# A nanobody against a Pseudomonas DUF1353 protein

The target, a DUF1353 domain-containing protein from Pseudomonas: MTFDLPYVGNGPGQFSSIPPLLPYKVGEWVLLDDLIYTDKTGRQHNAPKYFITDLASIPWITQPIFNSVDTRIEGVGHDWLYCFNQLPRAQCDALLREMLLVTGCDSARAELIYAGVRVGGSSRYTACTGGPKREDFAWEYMTPSEVKIYESAYKLAGLHV

The starting nanobody: EVQLVESGGGLVQPGGSLRLSCAASGRISSIGVMGWYRQAPGKGRELVAGIYTDVDTAGYADSVKGRFTISRDNAKNTLYLQMNSLRPEDTAVYYCAFLEISFNDYDDGDEIYWGQGTLVTVSS

Folding the sequences together gives this model.
């Protein structure tokens, strides 16, 4: 598991990995593989396997417009970016807009979704201060070797354990 | 540039009603969100009601759903918040806001125009 990858070049953004999602608890899903998005500047963003998402970074004002398009994977990526908490919120929100356009969301609708997270997302982003927490991952699904990998990533990243 | 001016705040007893108005001057783009935020003492601002300017879709925080109604009068360039069945926990400074979308402007304070705020006090 890595939180940062080297730049790979220029071009339109693309998903290089889109994982299956498994229901976890009511309103929550767990990633069964990494979600990897390479942005238009070539930077990769990696939502790791076993991340638990409830799309909380998509606020209630956005739900009617977000739910009217098939945009869940973009919402998962956005939820991770908030949880990771290494980018300014404005940049996380711009990446959501970019991901939506890459997957074929109409540009006007992508702008409305973007506007919604700009006005309603600050509470969730602030709650993620300090980055991912232990409870953000489904540790009970990990093998012993995967536990060691994730614990090492926490130590290297300085995350709360 | 957009200027927003709120009015209609005041003191009201629990169970009462108030109607807030927000007059906008300047250009309001067809794509954006107008909304009402509130800030109670010692707390951050929270969005309580918002309306998308392009499609007139409105949304409400759970704490005010069923009691507050947001609306626009486009001819008067005015946003309203009708607040019914007011409770002491609704006491706050209420702010009108408009998000103008900018593709290349990343700002920690967000790209939101704010009004000056209007105080609502719900107390016996």
């Amino acid at each position: 598991m890595t939180f940062d990858l080297p730049y790979v070049g220029n071009g339109p953004g693309q998903f290089s990995s889109i994982p299956p999602l498994l229901p976890y608890k009511v309103g929550e899903w767990v990633l069964l593989d990494d979600l990897i998005y390479t942005d238009k500047t070539g930077r990769q963003h990696n939502a790791p396997k076993y991340f638990i998402t409830d799309l909380a970074s998509i606020p209630w004002i956005t739900q009617p417009i977000f739910n009217s398009v098939d945009t869940r994977i973009e919402g998962v990526g956005h939820d991770w970016l908030y949880c990771f908490n290494q980018l300014p919120r404005a940049q996380c929100d711009a990446l959501l807009r970019e991901m939506l356009l890459v997957t074929g969301c109409d540009s006007a609708r992508a702008e409305l979704i973007y506007a919604g997270v700009r006005v309603g997302g600050s509470s969730r982003y602030t709650a993620c201060t300090g980055g991912p927490k232990r409870e953000d991952f489904a540790w009970e699904y990990m093998t012993p070797s995967e536990v060691k990998i994730y614990e090492s990533a926490y130590k290297l990243a300085g995350l709360h354990v | 540039e957009v200027q927003l001016v709120e009015s209609g705040g005041g003191l009201v007893q629990p169970g009462g009603s108030l109607r807030l108005s927000c007059a906008a001057s300047g250009r309001i783009s067809s794509i954006g969100v107008m909304g009402w935020y509130r800030q109670a003492p010692g707390k951050g601002r929270e969005l309580v009601a918002g309306i998308y300017t392009d499609v007139d879709t409105a949304g409400y925080a759970d704490s005010v759903k069923g009691r507050f109604t947001i609306s626009r009068d486009n001819a008067k360039n005015t946003l309203y918040l009708q607040m019914n069945s007011l409770r002491p926990e609704d006491t706050a400074v209420y702010y009108c806001a408009f998000l103008e979308i900018s593709f290349n402007d990343y700002d920690d304070g967000d790209e939101i125009y704010w009004g000056q705020g209007t105080l609502v006090t719900v107390s016996s």

The site was mostly helical. Target residues W60, I61, P64, I65, L112, A115 and V119 formed a hydrophobic surface, with charged R97, E111 and R118 nearby. Numbering runs sequentially along each chain, rather than by an antibody scheme.

All structures and binding outcomes here were computed, not measured. Each mutant was built on and compared with the reference, the best design up to that point.

## CDR3 at the target's R118

The first mutant, D110Q, replaced a binder aspartate that formed a salt bridge with target R118. It left the nanobody an about equally good binder in the prediction. The mutant could not be placed reliably, so its contacts were unknown, but the charge did not appear essential. The starting design remained the reference.

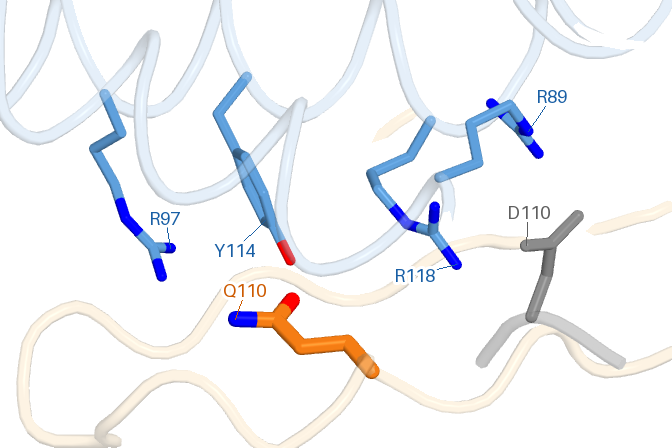
D110Q is laid onto the earlier pose near target R118, with the old side chain gray, the new one orange and target residues blue. Each close-up shows one of several predicted models, with close polar atoms joined by dashes; the text counts only contacts that most of the models share.

## The hydrophobic surface under CDR2 and CDR3

Y52L+L99D changed two binder positions. Y52, in CDR2, hydrogen-bonded to the backbone of target I61 and lay against I61, I65, L112 and G116, while L99, in CDR3, touched target A115, R118 and V119. The predicted call was that binding went down. No dependable pose emerged. Leucine cannot make tyrosine's side-chain hydrogen bond, and aspartate suits hydrophobic surroundings poorly, so either substitution could have been responsible.

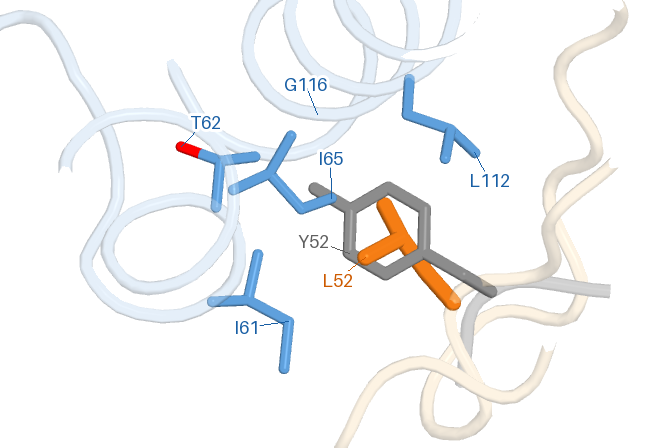
Y52L is shown with target I61, I65, L112 and G116.

Y52G removed that tyrosine side chain, which bridged target I61 and L112, and changed nothing else. Under Y52G, predicted binding was worse. The pose was again uncertain, but glycine presumably left the hydrophobic surface uncovered and the hydrogen bond unmade.

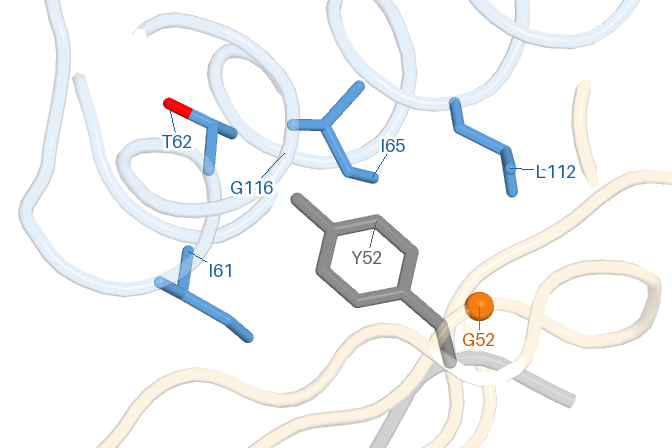
Y52G is shown with target I61, I65, L112 and G116.

G59R altered a CDR2 glycine that only grazed target W60. This variant was predicted to bind the target worse. The model settled on no clear pose; a long, charged side chain may have found too little room there. The reference was still the starting design.

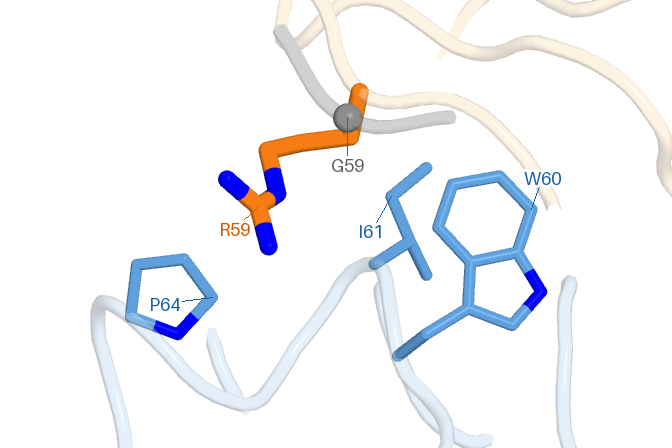
G59R is shown with target W60, I61 and P64.

L99F+F103L exchanged residue types within CDR3, where L99 touched target A115, R118 and V119, and F103 touched target E111. The pair left the nanobody a stronger predicted binder and became the reference. F99 kept the leucine's partners and also reached target Y114, whereas L103 made no consistent contact. The larger ring at 99 may have covered the helix better, though this mutant could not separate the two substitutions.

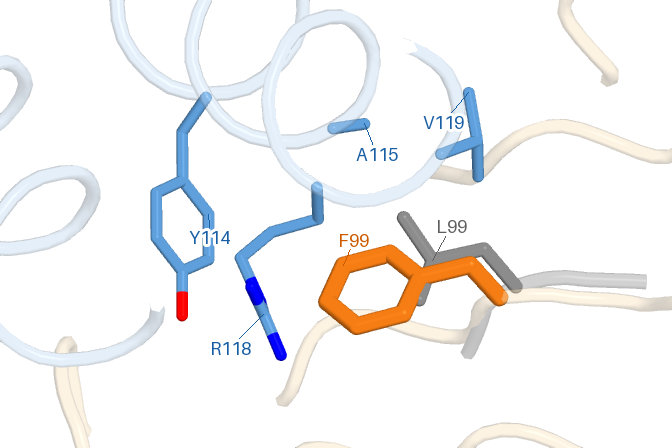
L99F is shown with target Y114, A115, R118 and V119.

Y52D+F99D put aspartates in place of the binder's Y52, on target I61, I65 and L112, and F99, on target Y114, A115, R118 and V119. The computed verdict was that binding fell steeply. There was no trustworthy pose to inspect. Burying carboxylates against largely nonpolar surfaces was probably costly, although neither substitution could be blamed individually.

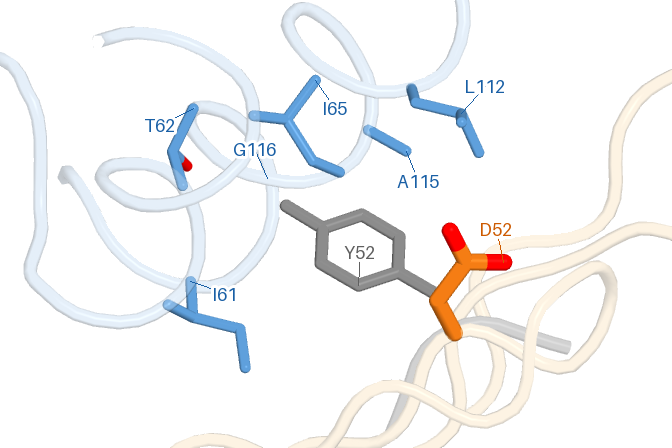
Y52D is laid onto the earlier pose beside target I61, I65 and L112.

## CDR2 along the target's W60 to I65 and L112

T57I changed a CDR2 threonine that had brushed target P64 in the starting design but had no stable contact in the reference. With T57I, modelled binding was better, and the substitution was carried forward. I57 rested against target P64 and I65, nonpolar partners that plausibly suited isoleucine better than threonine's hydroxyl.

Other contacts shifted too. The binder's I101 gained target R118, and L103 gained R97 and E111. Meanwhile V33 lost target A115, F99 lost Y114, and framework Y37 lost its hydrogen bond to the V119 backbone.

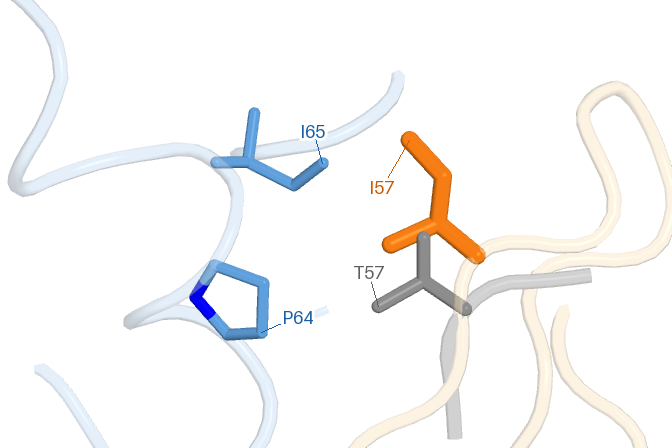
T57I is shown with target P64 and I65.

G50V+V55T altered the binder's G50, which lightly touched target I61, and V55, which lay against target L112. This variant was expected to bind far worse. It gave no reliable pose, leaving both crowding at 50 and added polarity at 55 as possible causes.

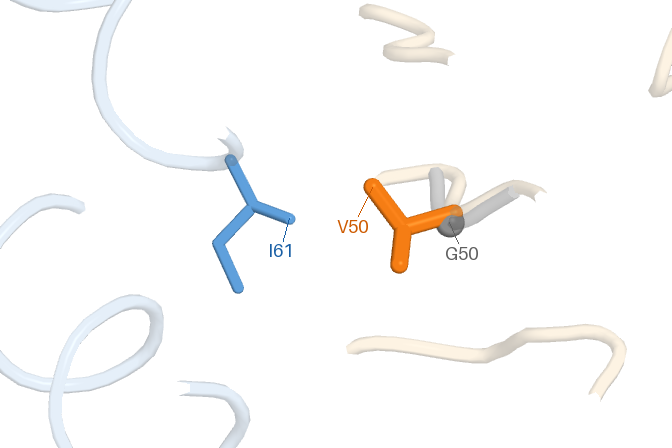
G50V is shown with target I61.

G50V was then made alone, at the same glycine beside target I61. It left the nanobody a much weaker predicted binder. Although the pose was unresolved, valine at 50 was enough for a large loss, perhaps because its branched side chain did not fit. The effect of V55T remained unknown.

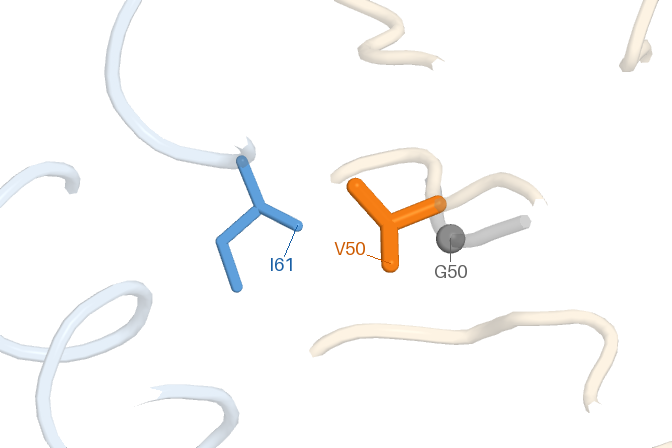
G50V is shown on its own with target I61.

D54S+G59I replaced the binder's D54, which had no persistent target contact, and G59, which skimmed target W60, I61 and P64. The prediction was that binding went sharply down. S54 just reached target L112, and I59 pressed against W60 and I61, but I57 lost target I65 and CDR3's Y106 lost target A94. The isoleucine may have propped the surfaces apart.

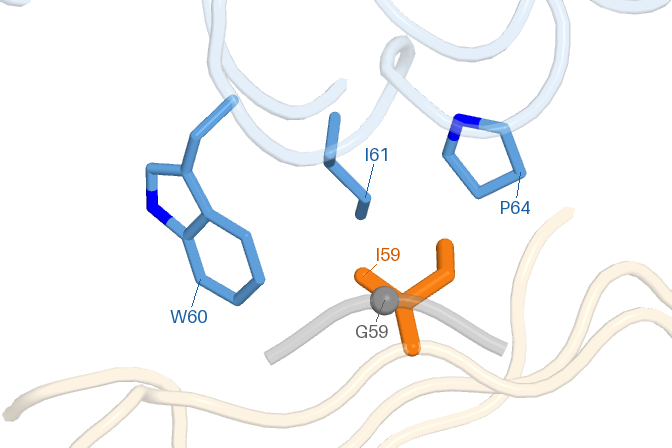
G59I is shown with target W60, I61 and P64.

D54S alone changed only that CDR2 aspartate without a regular partner. Under D54S, predicted binding was better, and this mutant became the reference. S54 made a marginal contact with target L112, while framework L47 lost target I61. These contacts explained little, though removing a charge near a hydrophobic surface may have helped. The result pointed to G59I as the cause of the preceding loss.

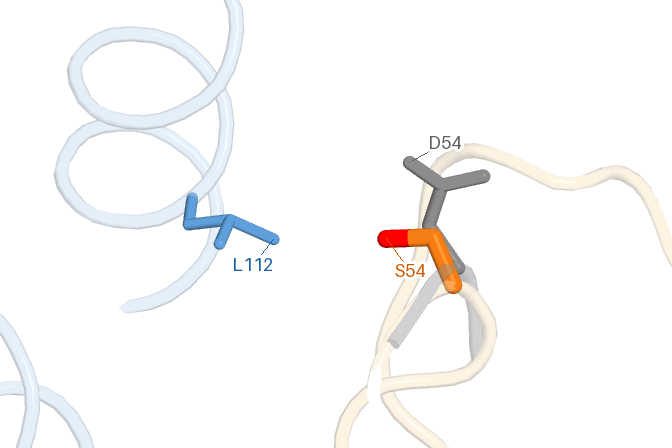
D54S is shown with target L112.

G50V was tried in this new reference, where the glycine grazed target W60 and I61. The variant was predicted to bind far worse. V50 did contact I61, and the binder's D105 gained a salt bridge with target R97. However, Y52 lost target G116, and its hydrogen bond moved from the I61 backbone to that of L112. The added bulk seemed to have displaced the tyrosine.

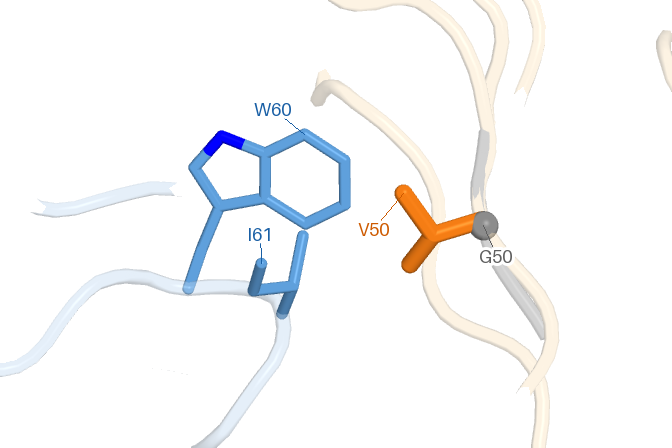
G50V is shown with target W60 and I61.

## CDR3 around the target's R118 and V119

D110Y replaced the binder aspartate paired with target R118. It left the nanobody a far weaker binder in the calculation, with no convincing pose. Since glutamine had been tolerated earlier, lost charge was an incomplete explanation. The ring may have been too bulky, or the salt bridge may have mattered more in this reference.

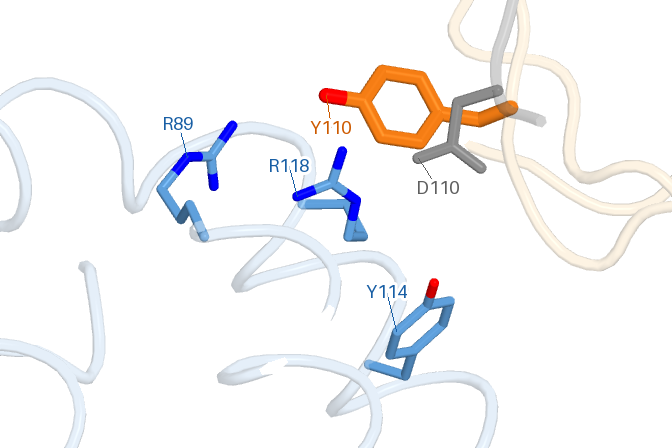
D110Y is laid onto the earlier pose near target R89, Y114 and R118.

F99L restored the original leucine where the binder's phenylalanine touched target R118 and V119. The computed call was a large drop in binding. L99 touched both residues plus A115, Y37 regained its hydrogen bond to target V119, L47 contacted V119, and Y52 hydrogen-bonded to the target's L112 backbone. Those gains did not explain the loss, but the reversal showed that phenylalanine mattered in this background, possibly by filling the space better.

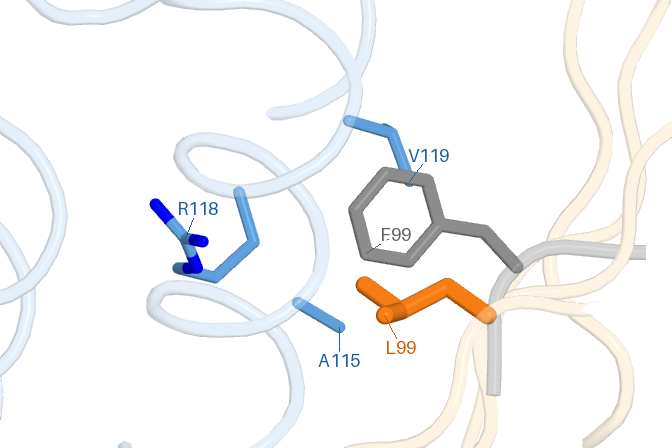
F99L is shown with target A115, R118 and V119.

## The CDR2 glycines facing W60 and I61

G50V+G59I replaced two binder glycines that each lightly touched target W60 and I61. Under this pair, modelled binding was far worse. V50 contacted I61, I59 contacted W60, I61 and P64, and D105 formed a salt bridge with target R97. Yet Y52 lost its packing against I61, and I57 lost P64 and I65. The new side chains apparently gained contacts at their neighbors' expense, though G50V alone had already caused a large loss.

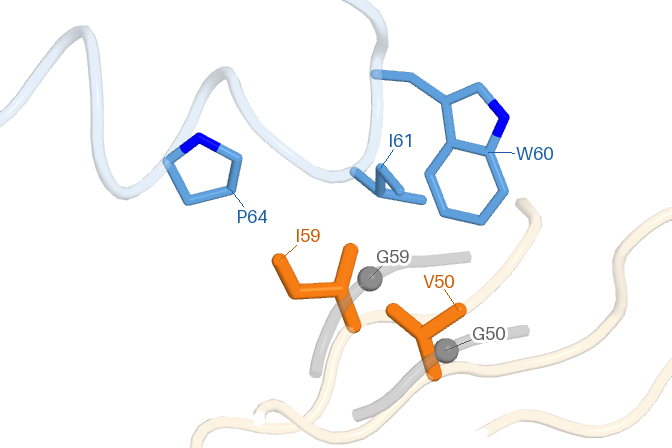
G50V+G59I is shown with target W60, I61 and P64.

## The whole interface

The best design overall carried D54S+T57I+L99F+F103L: EVQLVESGGGLVQPGGSLRLSCAASGRISSIGVMGWYRQAPGKGRELVAGIYTSVDIAGYADSVKGRFTISRDNAKNTLYLQMNSLRPEDTAVYYCAFFEISLNDYDDGDEIYWGQGTLVTVSS

It was predicted to bind far better than the starting nanobody, with moderate confidence in the modelled interface. Its CDR3 also made untested polar contacts: D105 with target K40, Y106 with E98, and D108 with R118.

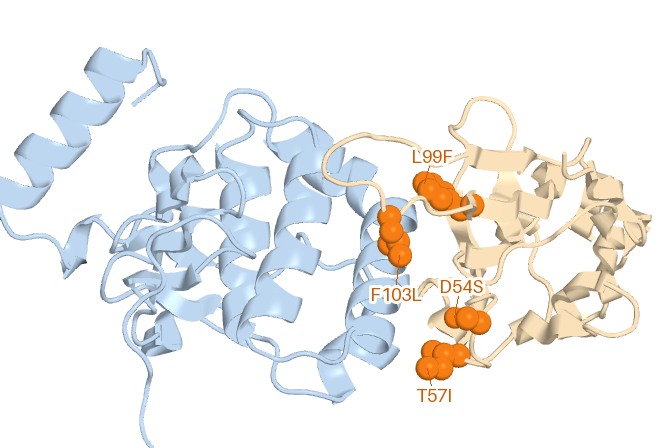
The final complex is shown with the target pale blue, the binder pale orange and the changed side chains as orange spheres.

The predictions favored a binder that covered the target's hydrophobic surface with well-fitted side chains: tyrosine at 52 against I61, I65 and L112, isoleucine at 57 against P64 and I65, and phenylalanine at 99 against R118 and V119. They preferred neutral serine to aspartate at 54, and leucine at 103 was retained without a test of its own. At 110, aspartate paired with target R118; glutamine was tolerated in the starting design, but tyrosine was not in the later one. They disfavored shrinking Y52 or F99, putting aspartates at both, and adding bulk at G50 or G59, where glycine appeared to let the binder sit close to the target's W60 and I61.